The binder covered a surface of GFA, a glutathione-dependent formaldehyde-activating protein from Pseudomonadota, made of several strands and their neighbouring loops and helices. Aliphatic and aromatic side chains lay there alongside glutamates and arginines.

Target sequence: MTILKGSCHCGNIQFEVHTGLRDIVKCNCSLCSRKNALMAQAEPEEFVLVSGEDSLGLYQWNTGVARHYFCKNCGIYTHHWRRSKPCFAYNVACIEGVDKDNITEFTQVDGRSFSVTKED

Starting minibinder, 84 residues: GGGGSPEEKEKAVELGKRELVAVFGRKYSPDEIERILRKLVRKYPPKIVLRAVRRRIELPRQRLPLSILLEMIVEYYADKYRRQ

All structures and binding effects described here were predicted, not measured. Each mutant was made from the best binder so far, called the parent, and compared with it.

## Mutant 1: positions 11 and 72

Lysine 11 to arginine was paired with methionine 72 to proline. Binder Lys11 had no lasting target contact, while Met72, in helix 4, rested against target Tyr69, Trp81 and Phe88. Predicted affinity was far lower, and no reliable complex emerged. Proline probably disrupted the helix, although it was not tested alone.

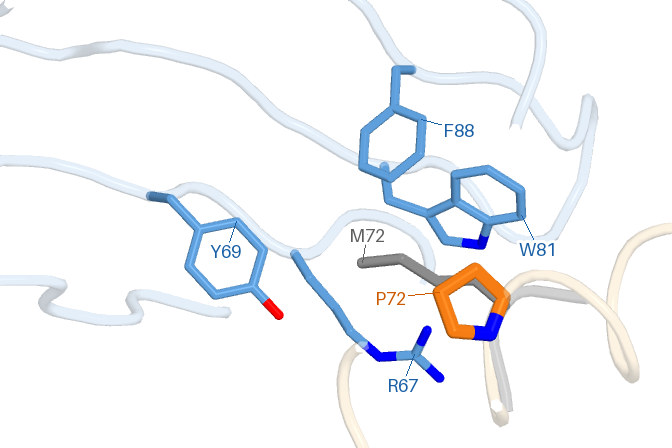
Methionine 72 (gray) to proline (orange), overlaid on the parent's pose, with target Arg67, Tyr69, Trp81 and Phe88 in blue. Here and below, any dashes link polar atoms that lie close in one sampled model; the discussion ignores those that don't recur across predictions.

## Mutant 2: position 79

Aspartate 79 to tyrosine replaced a helix 4 residue touching target Pro86. Predicted affinity hardly changed, and the parent stayed. The ring also reached target Lys85, evidently to little benefit.

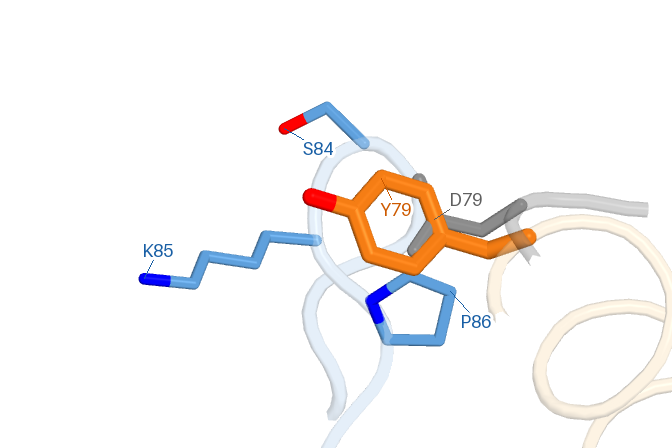
Aspartate 79 to tyrosine, beside target Lys85 and Pro86.

## Mutant 3: positions 72 and 75

Methionine 72 to alanine, facing the target's aromatic cluster, accompanied glutamate 75 to arginine. Binder Glu75 had formed a salt bridge with target Arg67, hydrogen-bonded to Trp81 and touched Arg83. The pair was predicted to impair binding severely, leaving the binder's placement uncertain. Repulsion between the new arginine and the target's arginines was one possible cause.

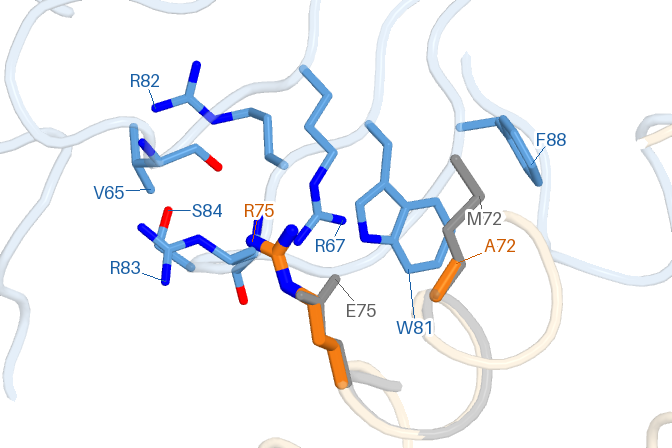
Methionine 72 to alanine and glutamate 75 to arginine, overlaid on the parent's pose near target Arg67, Trp81, Arg83 and Phe88.

## Mutant 4: position 59

Leucine 59 to asparagine altered a loop residue lying against target Glu45. Predicted affinity was higher, and this mutant became the parent. Asparagine only grazed target Glu45 and Val48, but binder Gln62 gained a hydrogen bond to the backbone of target Leu49, and binder Glu75 reached target Pro86. The benefit may have been indirect.

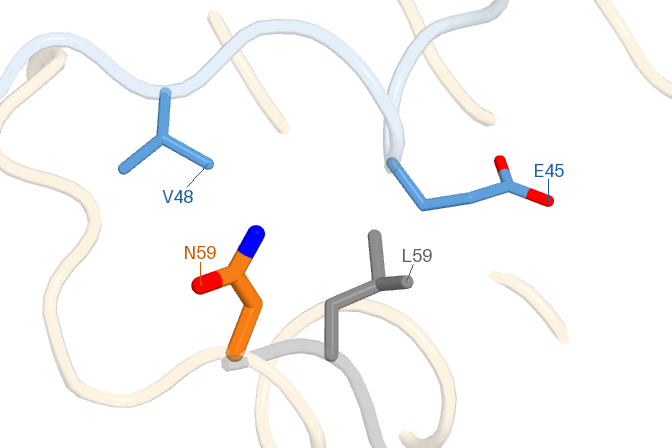
Leucine 59 to asparagine, near target Glu45 and Val48.

## Mutant 5: positions 62 and 63

Glutamine 62 to tyrosine came with arginine 63 to isoleucine. In the binder's loop, Gln62 had hydrogen-bonded to the backbone of target Phe47 and Leu49. Its neighbour Arg63 had paired backbones with target Leu49, touched Val50 and formed a salt bridge with Glu53. Predicted affinity was much lower. No dependable pose remained, perhaps because neither replacement could reproduce those polar side-chain contacts.

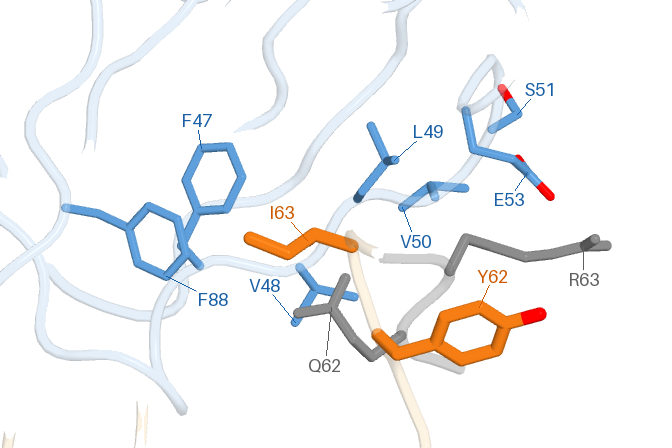
Glutamine 62 to tyrosine and arginine 63 to isoleucine, overlaid on the parent's pose along target Phe47, Leu49 and Glu53.

## Mutant 6: position 59

Asparagine 59 to isoleucine changed the residue skimming target Glu45 and Val48. Predicted affinity was similar, so asparagine remained. Isoleucine leaned on target Glu45, while binder Arg63 lost its packing against target Glu53. The contacts did not explain why isoleucine matched asparagine when leucine had not.

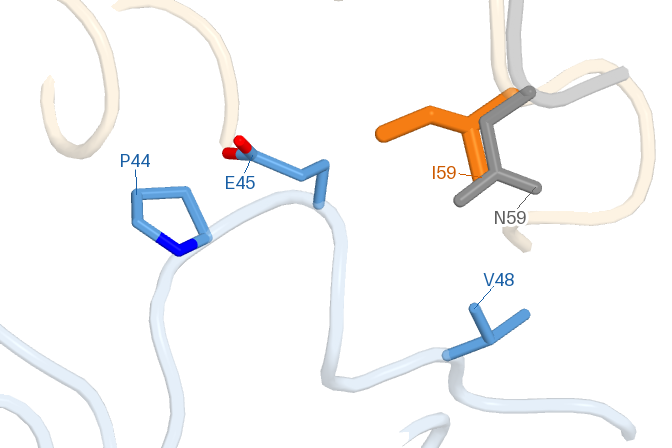
Asparagine 59 to isoleucine, near target Glu45 and Val48.

## Mutant 7: positions 62 and 73

Glutamine 62 to leucine was combined with isoleucine 73 to tryptophan. The glutamine had bonded to the target backbone, and the isoleucine, in helix 4, had brushed target Pro44. Together the mutations were predicted to impair binding greatly, with no trustworthy pose. Lost hydrogen bonds or tryptophan's bulk could have been responsible.

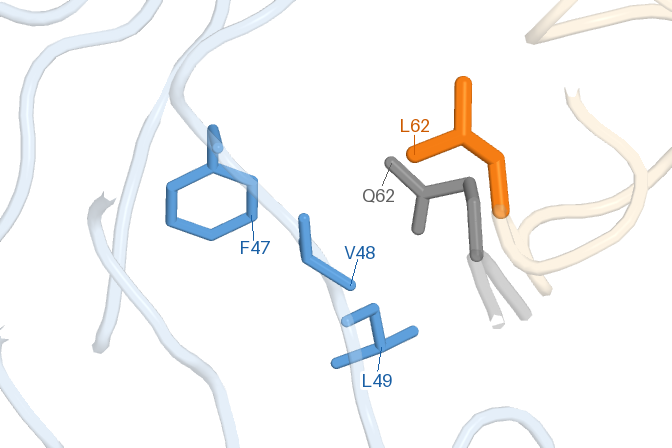
Glutamine 62 to leucine, beside target Phe47, Val48 and Leu49.

## Mutant 8: positions 55 and 62

Arginine 55 to asparagine joined glutamine 62 to valine. The arginine, in helix 3, had formed a salt bridge with target Glu45, while the glutamine bonded to the target strand. Predicted affinity was far lower, and the binder could not be placed reliably. Both polar attachments were presumably lost.

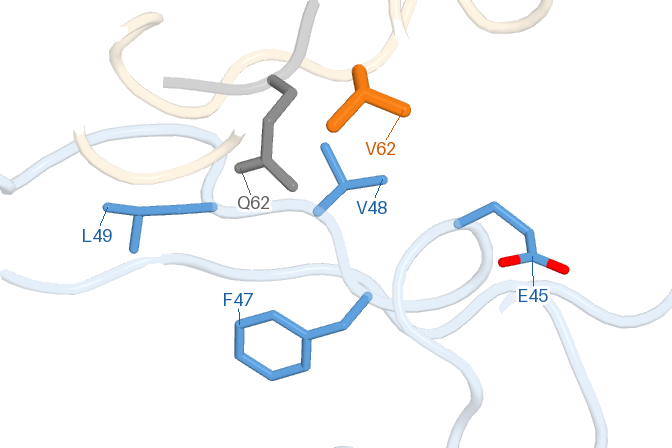
Glutamine 62 to valine, near target Phe47, Val48 and Leu49.

## Mutant 9: positions 63 and 71

Arginine 63 to histidine and glutamate 71 to lysine replaced the salt-bridge partners of target Glu53 and Arg67, respectively. This was predicted to impair binding, and the pose was uncertain. A mostly neutral histidine would attract glutamate poorly, and lysine might repel arginine.

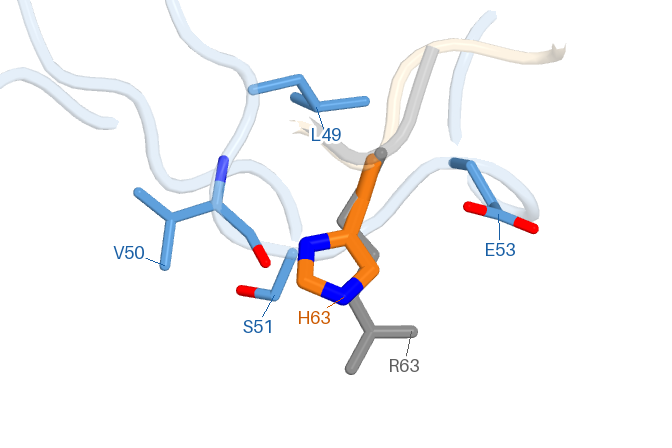
Arginine 63 to histidine, beside target Leu49, Val50 and Glu53.

## Mutant 10: positions 55 and 76

Arginine 55 to asparagine, opposite target Glu45, accompanied tyrosine 76 to isoleucine. From helix 4, the tyrosine had hydrogen-bonded to target Glu43 and covered Pro44 and Pro86. Predicted affinity was sharply lower, without a credible complex. Aromatic rings stack well on proline, so losing the ring may have mattered, as may losing the salt bridge.

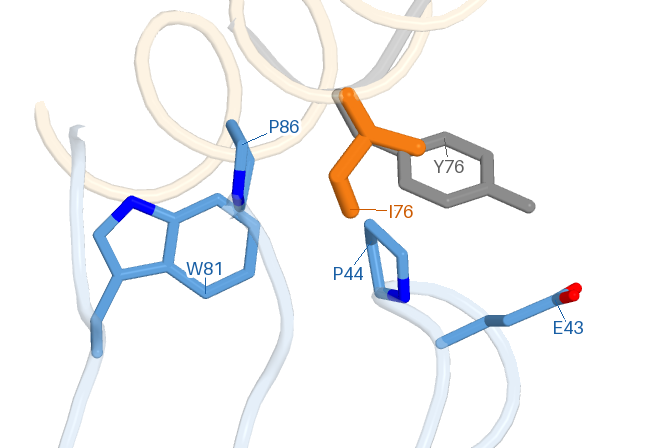
Tyrosine 76 to isoleucine, overlaid on the parent's pose near target Glu43, Pro44 and Pro86.

## Mutant 11: positions 59 and 76

Asparagine 59 to arginine came with tyrosine 76 to alanine. The asparagine had grazed target Glu45 and Val48, and the tyrosine had met target Glu43, Pro44 and Pro86. The mutations were predicted to impair binding severely, and no clear pose resulted. Ring loss was again a suspect, though again not isolated.

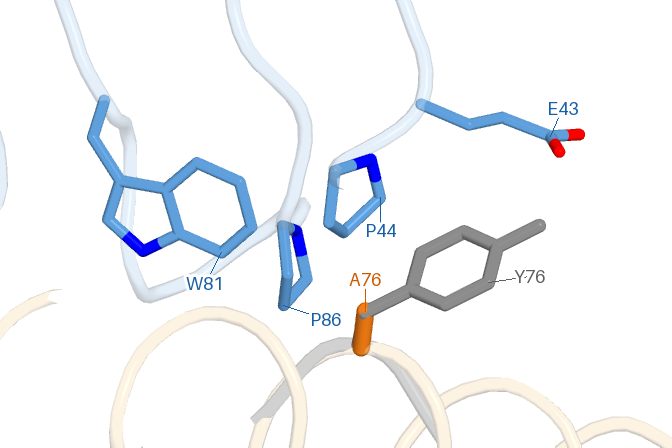
Tyrosine 76 to alanine, overlaid on the parent's pose near target Glu43, Pro44 and Pro86.

## Mutant 12: positions 27 and 72

Lysine 27 to arginine was paired with methionine 72 to alanine. The lysine, in helix 1, had just reached target Glu53, and the methionine had lain on the aromatic cluster. Predicted affinity was higher, and both mutations were kept.

The arginine made no stable contact. Alanine still touched target Trp81 and Phe88, while binder Leu64 gained target Phe47 and binder Ile68 gained target Tyr69. A smaller side chain may have let its neighbours settle closer. Alanine's acceptance here also implicated the charge reversal at position 75 in mutant 3.

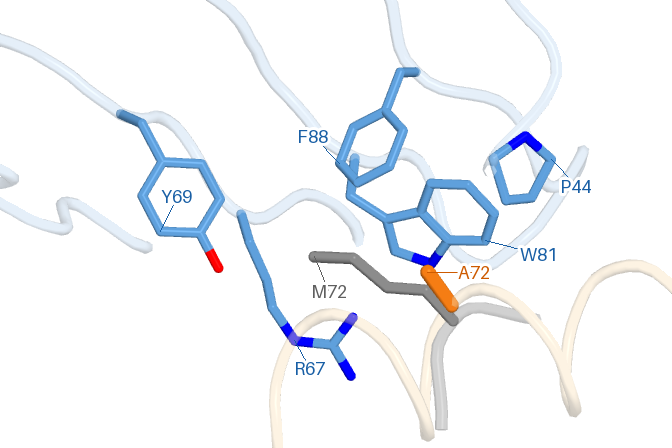
Methionine 72 to alanine, facing target Tyr69, Trp81 and Phe88.

## Mutant 13: position 64

Leucine 64 to methionine altered a loop residue nestled among target Phe47, Leu49 and Phe88. It was predicted to improve binding and was carried forward. Methionine kept those partners, and binder Leu69 now met target Phe88. The flexible, unbranched chain possibly fitted this hydrophobic patch better.

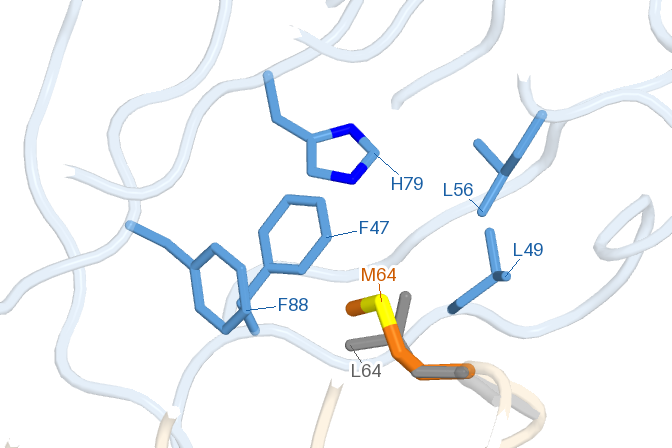
Leucine 64 to methionine, among target Phe47, Leu49 and Phe88.

## Mutant 14: position 68

Isoleucine 68 to threonine changed a helix 4 contact with target Tyr69. Predicted affinity stayed level, and the parent was retained. Threonine hydrogen-bonded to that tyrosine and nearby packing increased, but binder Glu75 lost its polar bonds to target Arg67 and Trp81. Gains and losses may have cancelled.

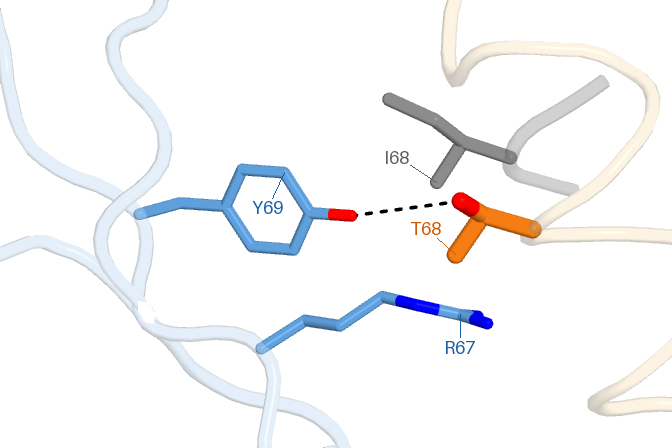
Isoleucine 68 to threonine, beside target Arg67 and Tyr69.

## Mutant 15: position 76

Tyrosine 76 to phenylalanine removed the hydroxyl from a residue hydrogen-bonded to target Glu43. Predicted affinity was essentially unchanged, and the mutation was not adopted. The ring still covered target Glu43 and Pro44, suggesting that the hydrogen bond was dispensable.

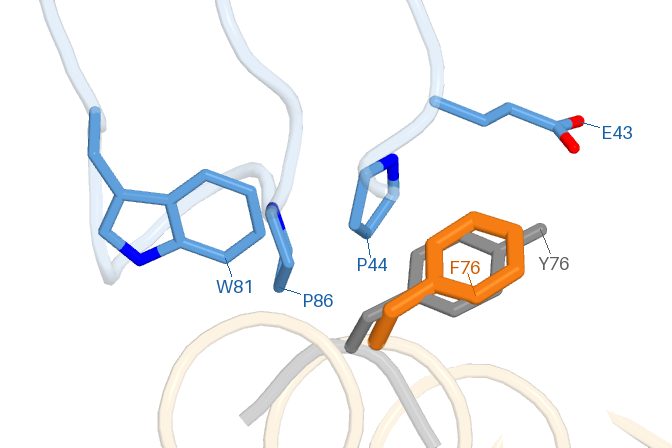
Tyrosine 76 to phenylalanine, beside target Glu43 and Pro44.

## Mutant 16: positions 63 and 79

Arginine 63 to threonine and aspartate 79 to glutamate changed residues contacting target Glu53 and Pro86, respectively. Predicted affinity was far lower. Threonine hydrogen-bonded to the backbone of target Leu49 and Val50 but offered no salt bridge, while glutamate kept the proline contact. Losing arginine seemed the likelier cause.

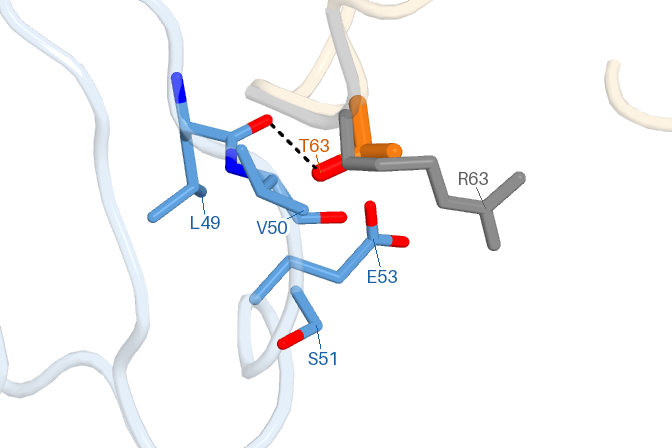
Arginine 63 to threonine, near target Leu49, Val50 and Glu53.

## Mutant 17: position 27

Arginine 27 to lysine restored the original residue at a site in marginal contact with target Glu53. Predicted affinity was about the same, so arginine stayed. Lysine formed a salt bridge with that glutamate to no evident advantage, suggesting that alanine had supplied the gain in mutant 12.

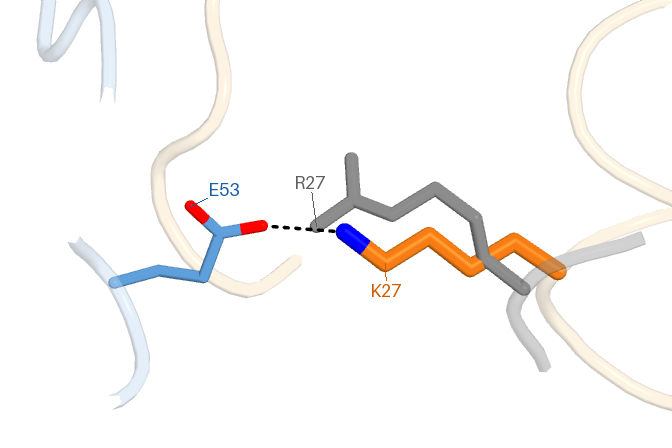
Arginine 27 to lysine, near target Glu53.

## Mutant 18: positions 72 and 83

Alanine 72 to glutamate accompanied arginine 83 to histidine. The alanine had touched target Trp81 and Phe88, whereas binder Arg83 had no persistent partner. The pair was predicted to impair binding greatly. Histidine likewise found no partner. Glutamate bonded to target Arg67 and Tyr69, but both it and binder Met64 lost target Phe88. Placing a charge among aromatic rings probably cost more than the new bonds returned.

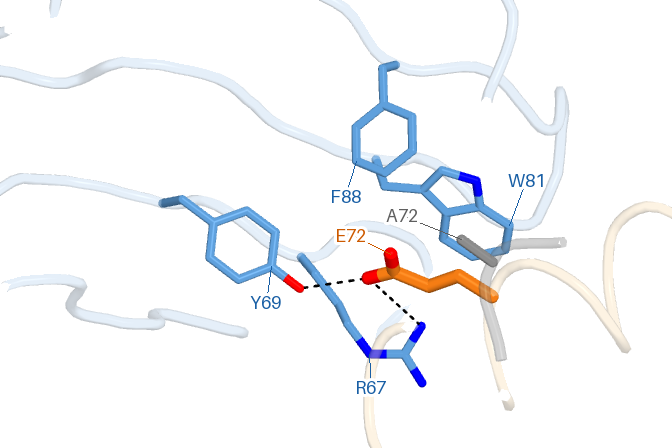
Alanine 72 to glutamate, among target Arg67, Tyr69, Trp81 and Phe88.

## Mutant 19: positions 69 and 76

Leucine 69 to methionine joined tyrosine 76 to phenylalanine in helix 4. The leucine had touched target Phe88, and the tyrosine target Glu43 and Pro44. Predicted affinity was higher, and both were kept. Methionine spanned target Pro44 and Phe88, phenylalanine preserved the ring packing, and binder Met64 shifted from target Phe47 and Phe88 toward target Tyr69. Since phenylalanine alone had been neutral, methionine's reach probably helped.

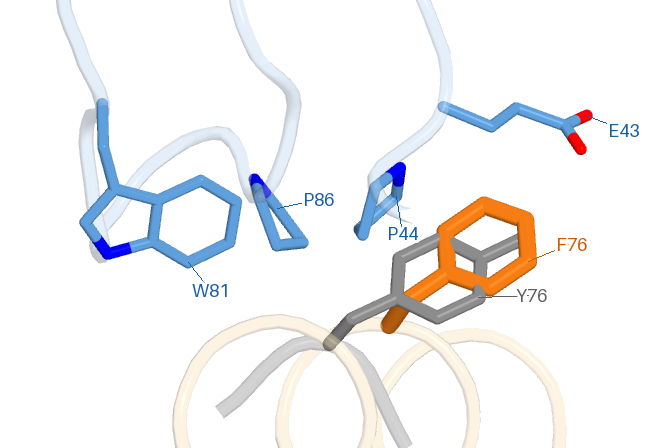
Tyrosine 76 to phenylalanine, with target Glu43, Pro44, Trp81 and Pro86.

## What the predictions favored

Mutant 19 was the best design, with far higher predicted affinity than the start. It carried Arg27, Asn59, Met64, Met69, Ala72 and Phe76.

Final sequence: GGGGSPEEKEKAVELGKRELVAVFGRRYSPDEIERILRKLVRKYPPKIVLRAVRRRIENPRQRMPLSIMLEAIVEFYADKYRRQ

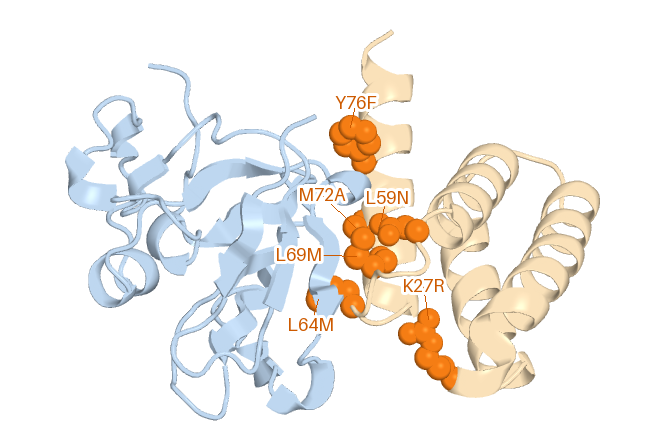
The final complex, with the target pale blue, the binder pale orange and side chains differing from the start as orange spheres.

The predictions favored close nonpolar packing over target Pro44, Leu49, Tyr69, Trp81 and Phe88, supplied by flexible methionines at binder positions 64 and 69, a small alanine at 72 and an aromatic ring at 76. Around this core, they favored keeping binder Gln62 against the target backbone, Arg55 and Arg63 opposite target glutamates, and Glu71 and Glu75 near target arginines, although this evidence came from paired mutations.

Binder positions 27, 59, 68 and 79 tolerated some variation, and an extra polar bond did not guarantee higher predicted affinity. The changes to avoid, also inferred from pairs, were proline or a negative charge at 72, positive charges at 71 or 75, loss of the ring at 76, and replacement of Gln62 or Arg63.